# Side-chain changes in a minibinder against a prophage GNAT acetyltransferase

## The starting interface

The starting design was a 63-residue minibinder, made of an N-terminal loop and three helices, set against the GNAT family acetyltransferase of prophage PSPPH06 from Pseudomonadota. All structures and binding effects described here were computed, and none is an experimental finding.

Target sequence: MEIEQITHLPPQMAALEKEAVAEGFRFLTRLISDWNSGATRFDAPGECLMAAYLSQQLVGIGGMSVDPFTPIRTGRLRHMYVTPTSRGQQVGRRLINALLAHASMHFESVRLYTDTFGGTAFYLRCGFARTEDAQATHIVQLRKL

Starting binder sequence: NPGYIVPKDKEAMKFAKKAKKLVKKAKKAGDEEALEKILEEAAEKYRKRYPGLVDWVEDMAFN

Here is the predicted structure of the unmutated complex.
Amino acid sequence: MEIEQITHLPPQMAALEKEAVAEGFRFLTRLISDWNSGATRFDAPGECLMAAYLSQQLVGIGGMSVDPFTPIRTGRLRHMYVTPTSRGQQVGRRLINALLAHASMHFESVRLYTDTFGGTAFYLRCGFARTEDAQATHIVQLRKL
Amino acid sequence: NPGYIVPKDKEAMKFAKKAKKLVKKAKKAGDEEALEKILEEAAEKYRKRYPGLVDWVEDMAFN
Repeated sequence: MEIEQITHLPPQMAALEKEAVAEGFRFLTRLISDWNSGATRFDAPGECLMAAYLSQQLVGIGGMSVDPFTPIRTGRLRHMYVTPTSRGQQVGRRLINALLAHASMHFESVRLYTDTFGGTAFYLRCGFARTEDAQATHIVQLRKL
Repeated sequence: NPGYIVPKDKEAMKFAKKAKKLVKKAKKAGDEEALEKILEEAAEKYRKRYPGLVDWVEDMAFN
């Protein structure tokens, strides 16, 4: 399994988007649009977009953005998607670990929003804790460098 | 970086609170058209100044 930082949208991104749309998710469609227009390139300090490959196939994506609601060095985890056929193979966990490793160079914590049981269970297993916050449901503190 | 720090903008924070309430109501009702309208309003008002706010609305509505 290869986890790579995206600096250009991979050729297989359109196929990944189709799979996400088939499951009722639209955030990859927006990510592609925002990337192509230049509105979002995940290029501020601490930001990144990561791709996961199994046997050279793009099977997952995850993003780290600056959190818009806090002046404290905080990242926001976004755009986590793993293809159905690759689930249960630690792709999501490997993506999270890579995203948090990158974020730890620039952020003190990472927040996210999810209101599904499946998302909550996954992020708790990845070391996030629930939080009582108006803009986030889960948080993880990052180790200082 | 003013584009980064939404809490210093009272009008943007008012919108964020309104958007959260509207998203919660629309999701409870299964009203996808209302979710689209809320995201479109967020994008129209804040895409340039606070793209992270728009991203946050999208995450609540469609994640």

Much of the binder gathered around target Phe69, a loop residue touched by binder Val6, Pro7, Met13, Ala16, Leu53 and Trp56. Binder Val6 also made a backbone hydrogen bond with target Pro68, while binder Tyr4 and Ile5 lay against target Val66 and Pro71, respectively.

Another part of the site was rich in arginine. Binder Glu36 formed a salt bridge with target Arg26, and binder Asp55, Glu58 and Asp59, on the third helix, engaged target Arg30 and Arg78 between them. Binder Asp55 also sat near the like-charged target Asp34, which paired with binder Arg47. Elsewhere, binder Lys20, Lys27, Met60 and Phe62 met target Ala134, Asp115, Tyr113 and Arg26, respectively.

## The N-terminal loop and the third helix

Tyr4Phe and Ile5Asn, made together in the binder's N-terminal loop, were predicted to favor binding to the target. Tyr4 had rested on target Val66, whereas phenylalanine, which lacks the hydroxyl, only brushed target Val66, Asp67, Pro68, Phe69 and Pro71. Position 5 exchanged its contact with target Pro71 for a glancing one with Pro68. At the binder's other end, Asn63 gained hydrogen bonds to target Thr114 and Asp115, and Phe62 left target Arg26. The local contacts did not explain the gain, and neither change could be credited alone. Both were carried forward.

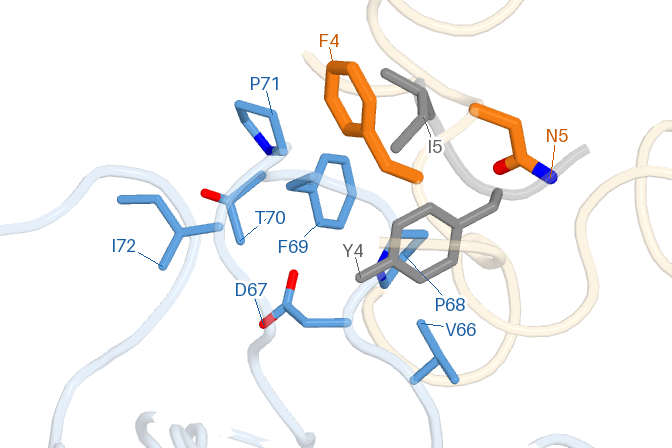
Tyr4Phe and Ile5Asn beside target Val66 through Ile72, with old side chains in gray, new ones in orange and target residues in blue. The close-ups each come from a single predicted structure, whose polar contacts are dashed; some don't hold up in repeat predictions, and the text doesn't count them.

With Glu58Asp, in the third helix, the binder was predicted to grip the target worse than the best design so far. The glutamate had lain against target Phe27 and Arg30 and formed salt bridges with Arg30 and Arg78. Aspartate, shorter by a methylene group, kept the salt bridges but no longer reached Phe27, and binder Asn63 lost its new hydrogen bonds. This suggested that length mattered here as well as charge. Glu58 was retained.

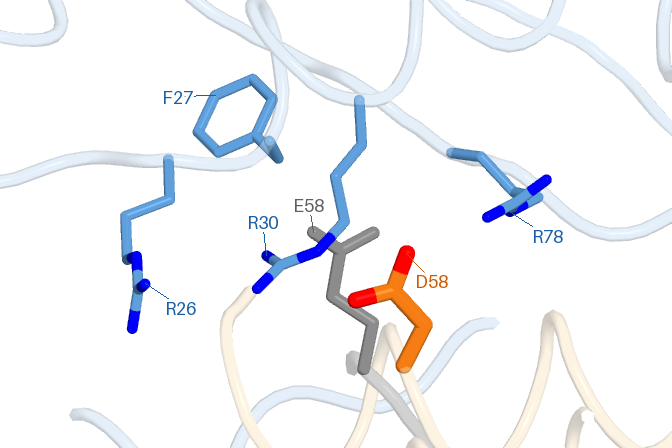
Glu58Asp with target Arg26, Phe27, Arg30 and Arg78.

The prediction for Pro7Tyr, in the N-terminal loop, was that binding would probably be improved. Proline had touched target Phe69, while the larger tyrosine extended along target Phe69, Thr70 and Pro71. The binder also shifted: among other differences, its Lys20 settled against target Ala134 and its Phe62 against target Arg26, while its Glu58 lost target Phe27 and Arg78. Broader coverage of the target loop plausibly contributed, although its effect could not be separated from the shift. This variant became the best design so far.

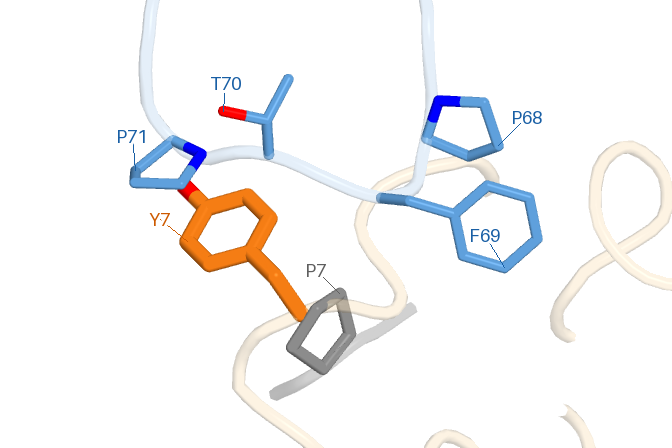
Pro7Tyr with target Pro68, Phe69, Thr70 and Pro71.

Carrying Pro2Arg, the binder was essentially unchanged in predicted binding relative to the best design so far. Neither residue made a lasting contact with the target from this position near the N-terminus, so the added charge apparently had no partner. The change was not kept.

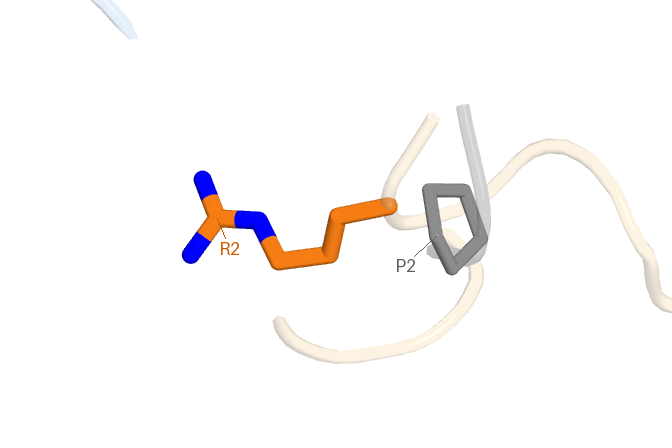
Pro2Arg, with no target residue close enough to be drawn.

## The C-terminal end and the arginine patch

Asn63Gln, at the binder's C-terminus, had a neutral influence on computed binding. In the best design so far, Asn63 now lay against target Phe27 and hydrogen-bonded to the backbone of target Arg26 and Phe27. The longer glutamine stayed against Phe27 without those bonds, and binder Arg47 was no longer close to the like-charged target Arg30. These effects may have offset each other. Asn63 was retained.

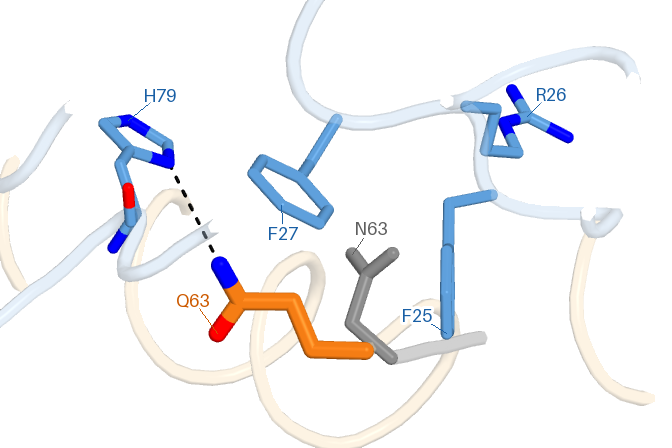
Asn63Gln with target Phe25, Arg26, Phe27 and His79.

With Met60Ile, in the third helix, the binder was expected to grip the target about as well as before. Both side chains rested against target Tyr113, whose ring seemed to accept a flexible or a branched hydrophobic partner of this size. Met60 stayed in place.

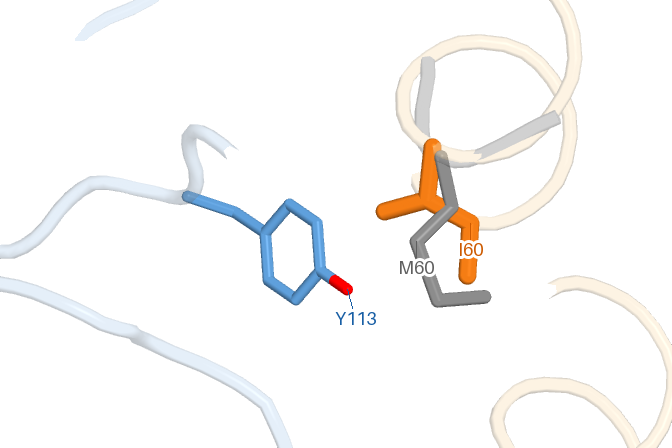
Met60Ile with target Tyr113.

The prediction for Glu36Phe, in the second helix, was that binding would be severely compromised. Glutamate had formed a salt bridge with target Arg26. Phenylalanine still touched that arginine but offered it no opposite charge. Although aromatic rings can stack on arginine, such contact appeared to be a poor substitute for the ion pair here, and the variant was set aside.

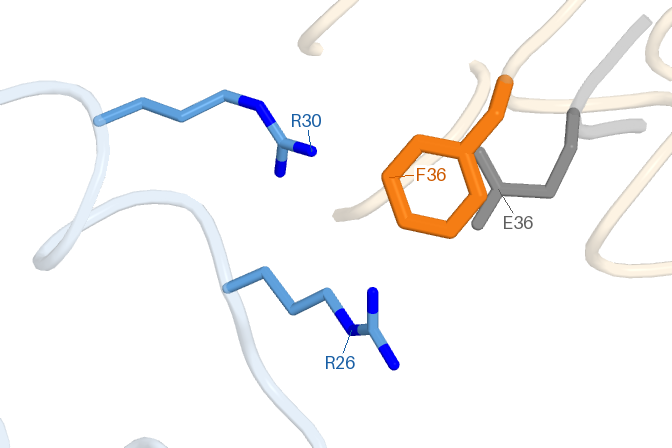
Glu36Phe with target Arg26 and Arg30.

Carrying Asp55Glu in its third helix, the binder was about level with the best design so far in modelled binding. Either acid lay against target Arg78 and formed a salt bridge with it, and either sat close to the negative charge of target Asp34. Binder Arg47 gained a hydrogen bond to target Ser33 and a salt bridge with Asp34, to no evident benefit. Lengthening the side chain seemed to preserve the same mixture of attraction and repulsion, and the change was not adopted.

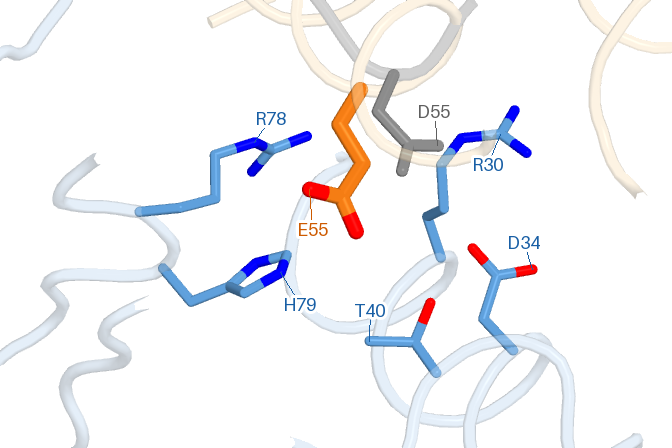
Asp55Glu with target Arg30, Asp34, Thr40, Arg78 and His79.

Glu58Pro, within the binder's third helix, was predicted to strongly disfavor binding. The glutamate had contacted target Arg26 and Arg30, with a salt bridge to the latter. The variant could not be placed reliably on the target, so its contacts were unknown. Proline removes the charge and lacks the backbone amide hydrogen that a helix uses, and either loss could have contributed. The change was discarded.

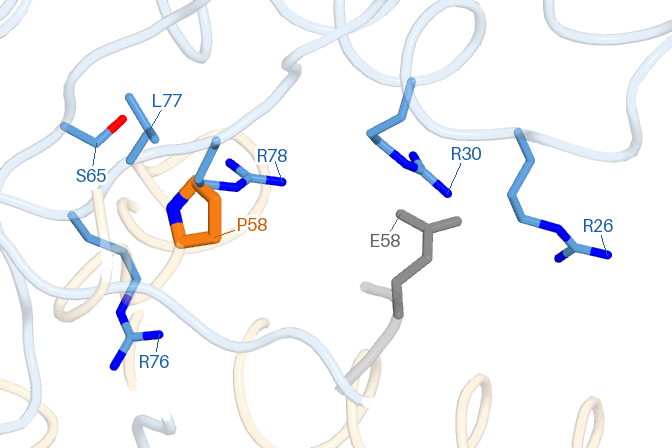
Glu58Pro laid onto the earlier design's pose, with target residues including Arg26, Arg30 and Arg78.

## Around target Phe69 and Arg30

With Val6Leu, in the N-terminal loop, the binder was predicted to hold the target less well. Like valine, leucine made a backbone hydrogen bond with target Pro68 and lay against Pro68 and Phe69, so the contacts did not account for the decline. The smaller, beta-branched valine may have suited the local backbone better, and it was retained.

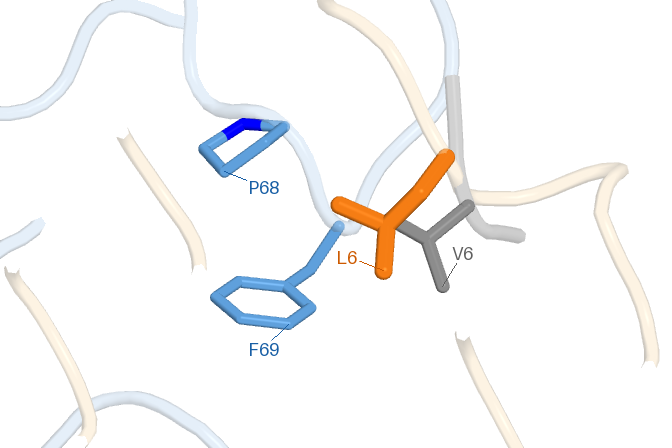
Val6Leu with target Pro68 and Phe69.

When Glu36Phe and Glu58Lys were made together, in the second and third helices, predicted binding was severely compromised. The glutamates had paired with target Arg26 and Arg30, respectively, and no dependable bound arrangement emerged for the variant. Lysine would bring a positive charge toward an already positive surface. However, Glu36Phe alone had been very damaging, so the share due to Glu58Lys could not be judged. Neither change was kept.

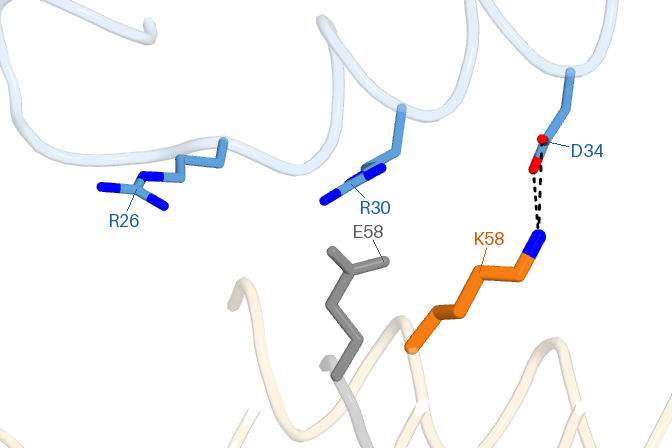
Glu58Lys with target Arg26, Arg30 and Asp34.

Carrying Ala16Leu in its first helix, the binder was greatly impaired in predicted binding relative to the best design so far. Alanine had only grazed target Phe69 and Gln135. Leucine pressed against Phe69 and the binder moved, separating its Tyr7 from target Pro71 and loosening the contact of its Lys20 with target Ala134. New contacts with target Arg30 and Asp34 did not compensate. The space beside Phe69 was probably too tight for the added bulk, and Ala16 was retained.

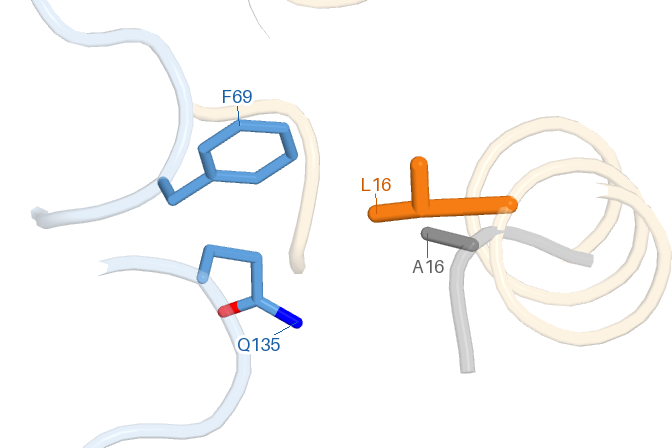
Ala16Leu with target Phe69 and Gln135.

Ala16Arg, at the same binder position, strongly disfavored binding in the prediction. Arginine reached further than alanine, lying against target Phe69 and Gln135 and hydrogen-bonding to the backbone of target Ala134. Salt bridges to target Arg30 and Asp34 appeared elsewhere, but binder Lys20 and Phe62 no longer rested on target Ala134 and Arg26. Since a hydrophobic and a charged replacement both fared poorly despite added contacts, size was the likeliest shared cause. This change was also dropped.

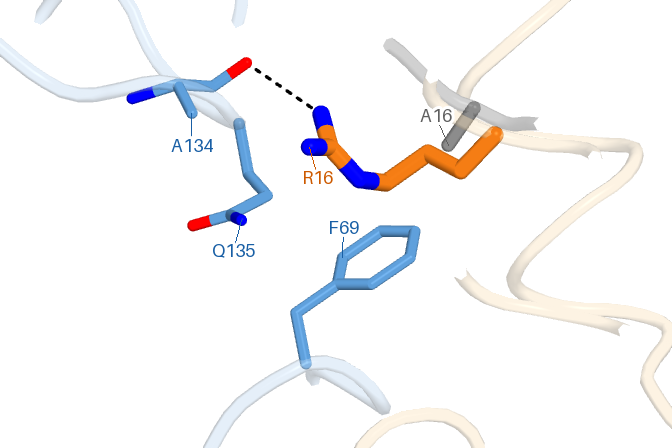
Ala16Arg with target Phe69, Ala134 and Gln135.

## Target Arg78 and the edges of the site

With Asn63Thr at its C-terminus, the binder had a weaker predicted grip on the target. Threonine stayed against target Phe27 but lost asparagine's hydrogen bonds to the backbone of target Arg26 and Phe27. Glutamine had lost the same bonds without penalty, so their absence was not a sufficient explanation, and threonine's short, branched shape may have played a part. Asn63 was again retained.

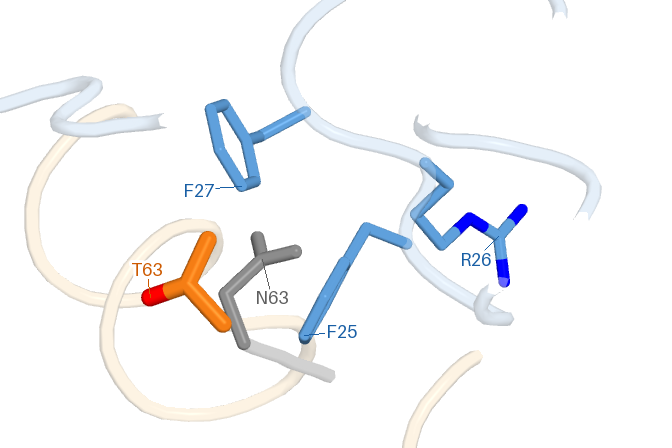
Asn63Thr with target Phe25, Arg26 and Phe27.

The prediction for Asp55Gly, in the third helix, was that binding would probably be improved. Removing the side chain gave up a salt bridge with target Arg78 but also ended the close approach to target Asp34, and glycine hydrogen-bonded to Arg78 through its backbone. Binder Glu58 regained target Phe27 and Arg78, binder Phe4 reached target Ala44, and binder Arg47 was no longer close to target Arg30. Binder Lys20 and Phe62 lost their packing contacts. Relief of charge repulsion or crowding may have outweighed glycine's usual cost in a helix, consistent with the neutral result for glutamate. The change was carried forward.

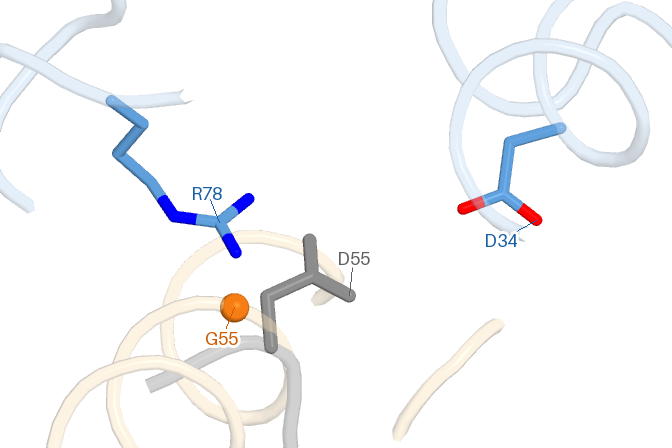
Asp55Gly with target Asp34 and Arg78.

Carrying Lys20Tyr in its first helix, the binder was about unchanged in computed binding from the new best design so far. Lysine had hydrogen-bonded to the backbone of target Ala134, whereas tyrosine lay against that residue and binder Trp56 supplied a hydrogen bond instead. Binder Phe4 lost target Ala44, and binder Tyr7 lost a backbone hydrogen bond with target Pro68. Gains and losses appeared to balance, and Lys20 was retained.

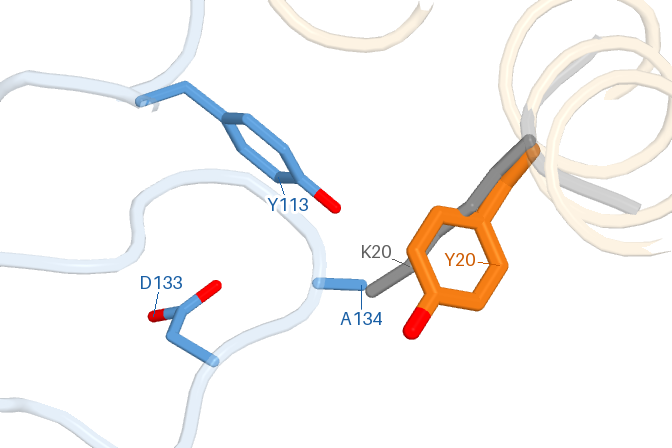
Lys20Tyr with target Tyr113, Asp133 and Ala134.

Asn5Tyr, within the binder's N-terminal loop, had a neutral influence on predicted binding. Both residues merely skimmed target Pro68, so the larger ring apparently found no additional surface to cover. The change was not kept.

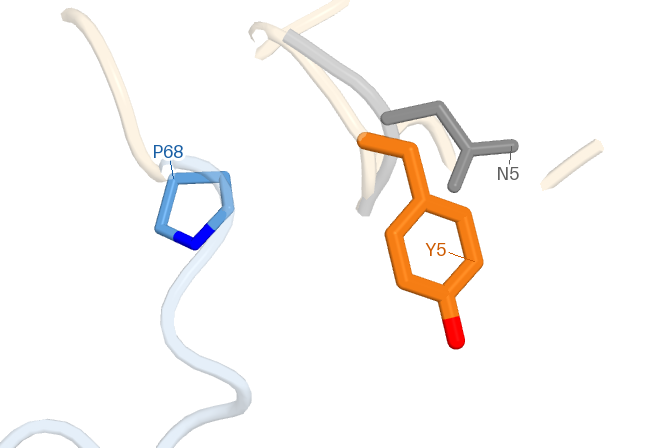
Asn5Tyr with target Pro68.

## The interface as a whole

The best design overall carried Tyr4Phe, Ile5Asn, Pro7Tyr and Asp55Gly. Its predicted binding was far better than that of the starting design, and its interface was modelled with confidence.

Final binder sequence: NPGFNVYKDKEAMKFAKKAKKLVKKAKKAGDEEALEKILEEAAEKYRKRYPGLVGWVEDMAFN

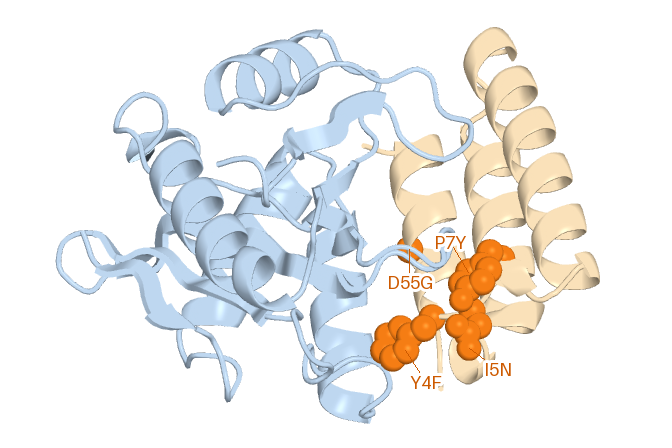
The whole final complex, with the target in pale blue, the binder in pale orange and the side chains that differ from the start as orange spheres.

The predictions favored a close hydrophobic fit around target Phe69, supplied by binder Val6, Tyr7, Met13, Leu53 and Trp56, with backbone hydrogen bonds to target Pro68. Valine was preferred to leucine at binder position 6, tyrosine to proline at 7, and the small alanine to larger residues at 16. Binder Phe4 lay against target Ala44 and Val66, though it was introduced only together with Asn5. Binder Met13, Leu53 and Trp56 were never varied, nor were Lys27 and Arg47, which paired with target Asp115 and Asp34, so their roles rested on contacts alone.

Opposite target Arg26, Arg30 and Arg78, the predictions favored glutamate at binder positions 36 and 58, alongside the unvaried Asp59, but glycine over an acid at 55, next to target Asp34. Binder positions 2, 5, 20 and 60 tolerated the single changes tried, and 63 accepted either amide side chain. The changes to avoid, on these predictions, were added bulk at 6 or 16, loss of the acid at 36, a shorter acid or proline at 58, and threonine at 63.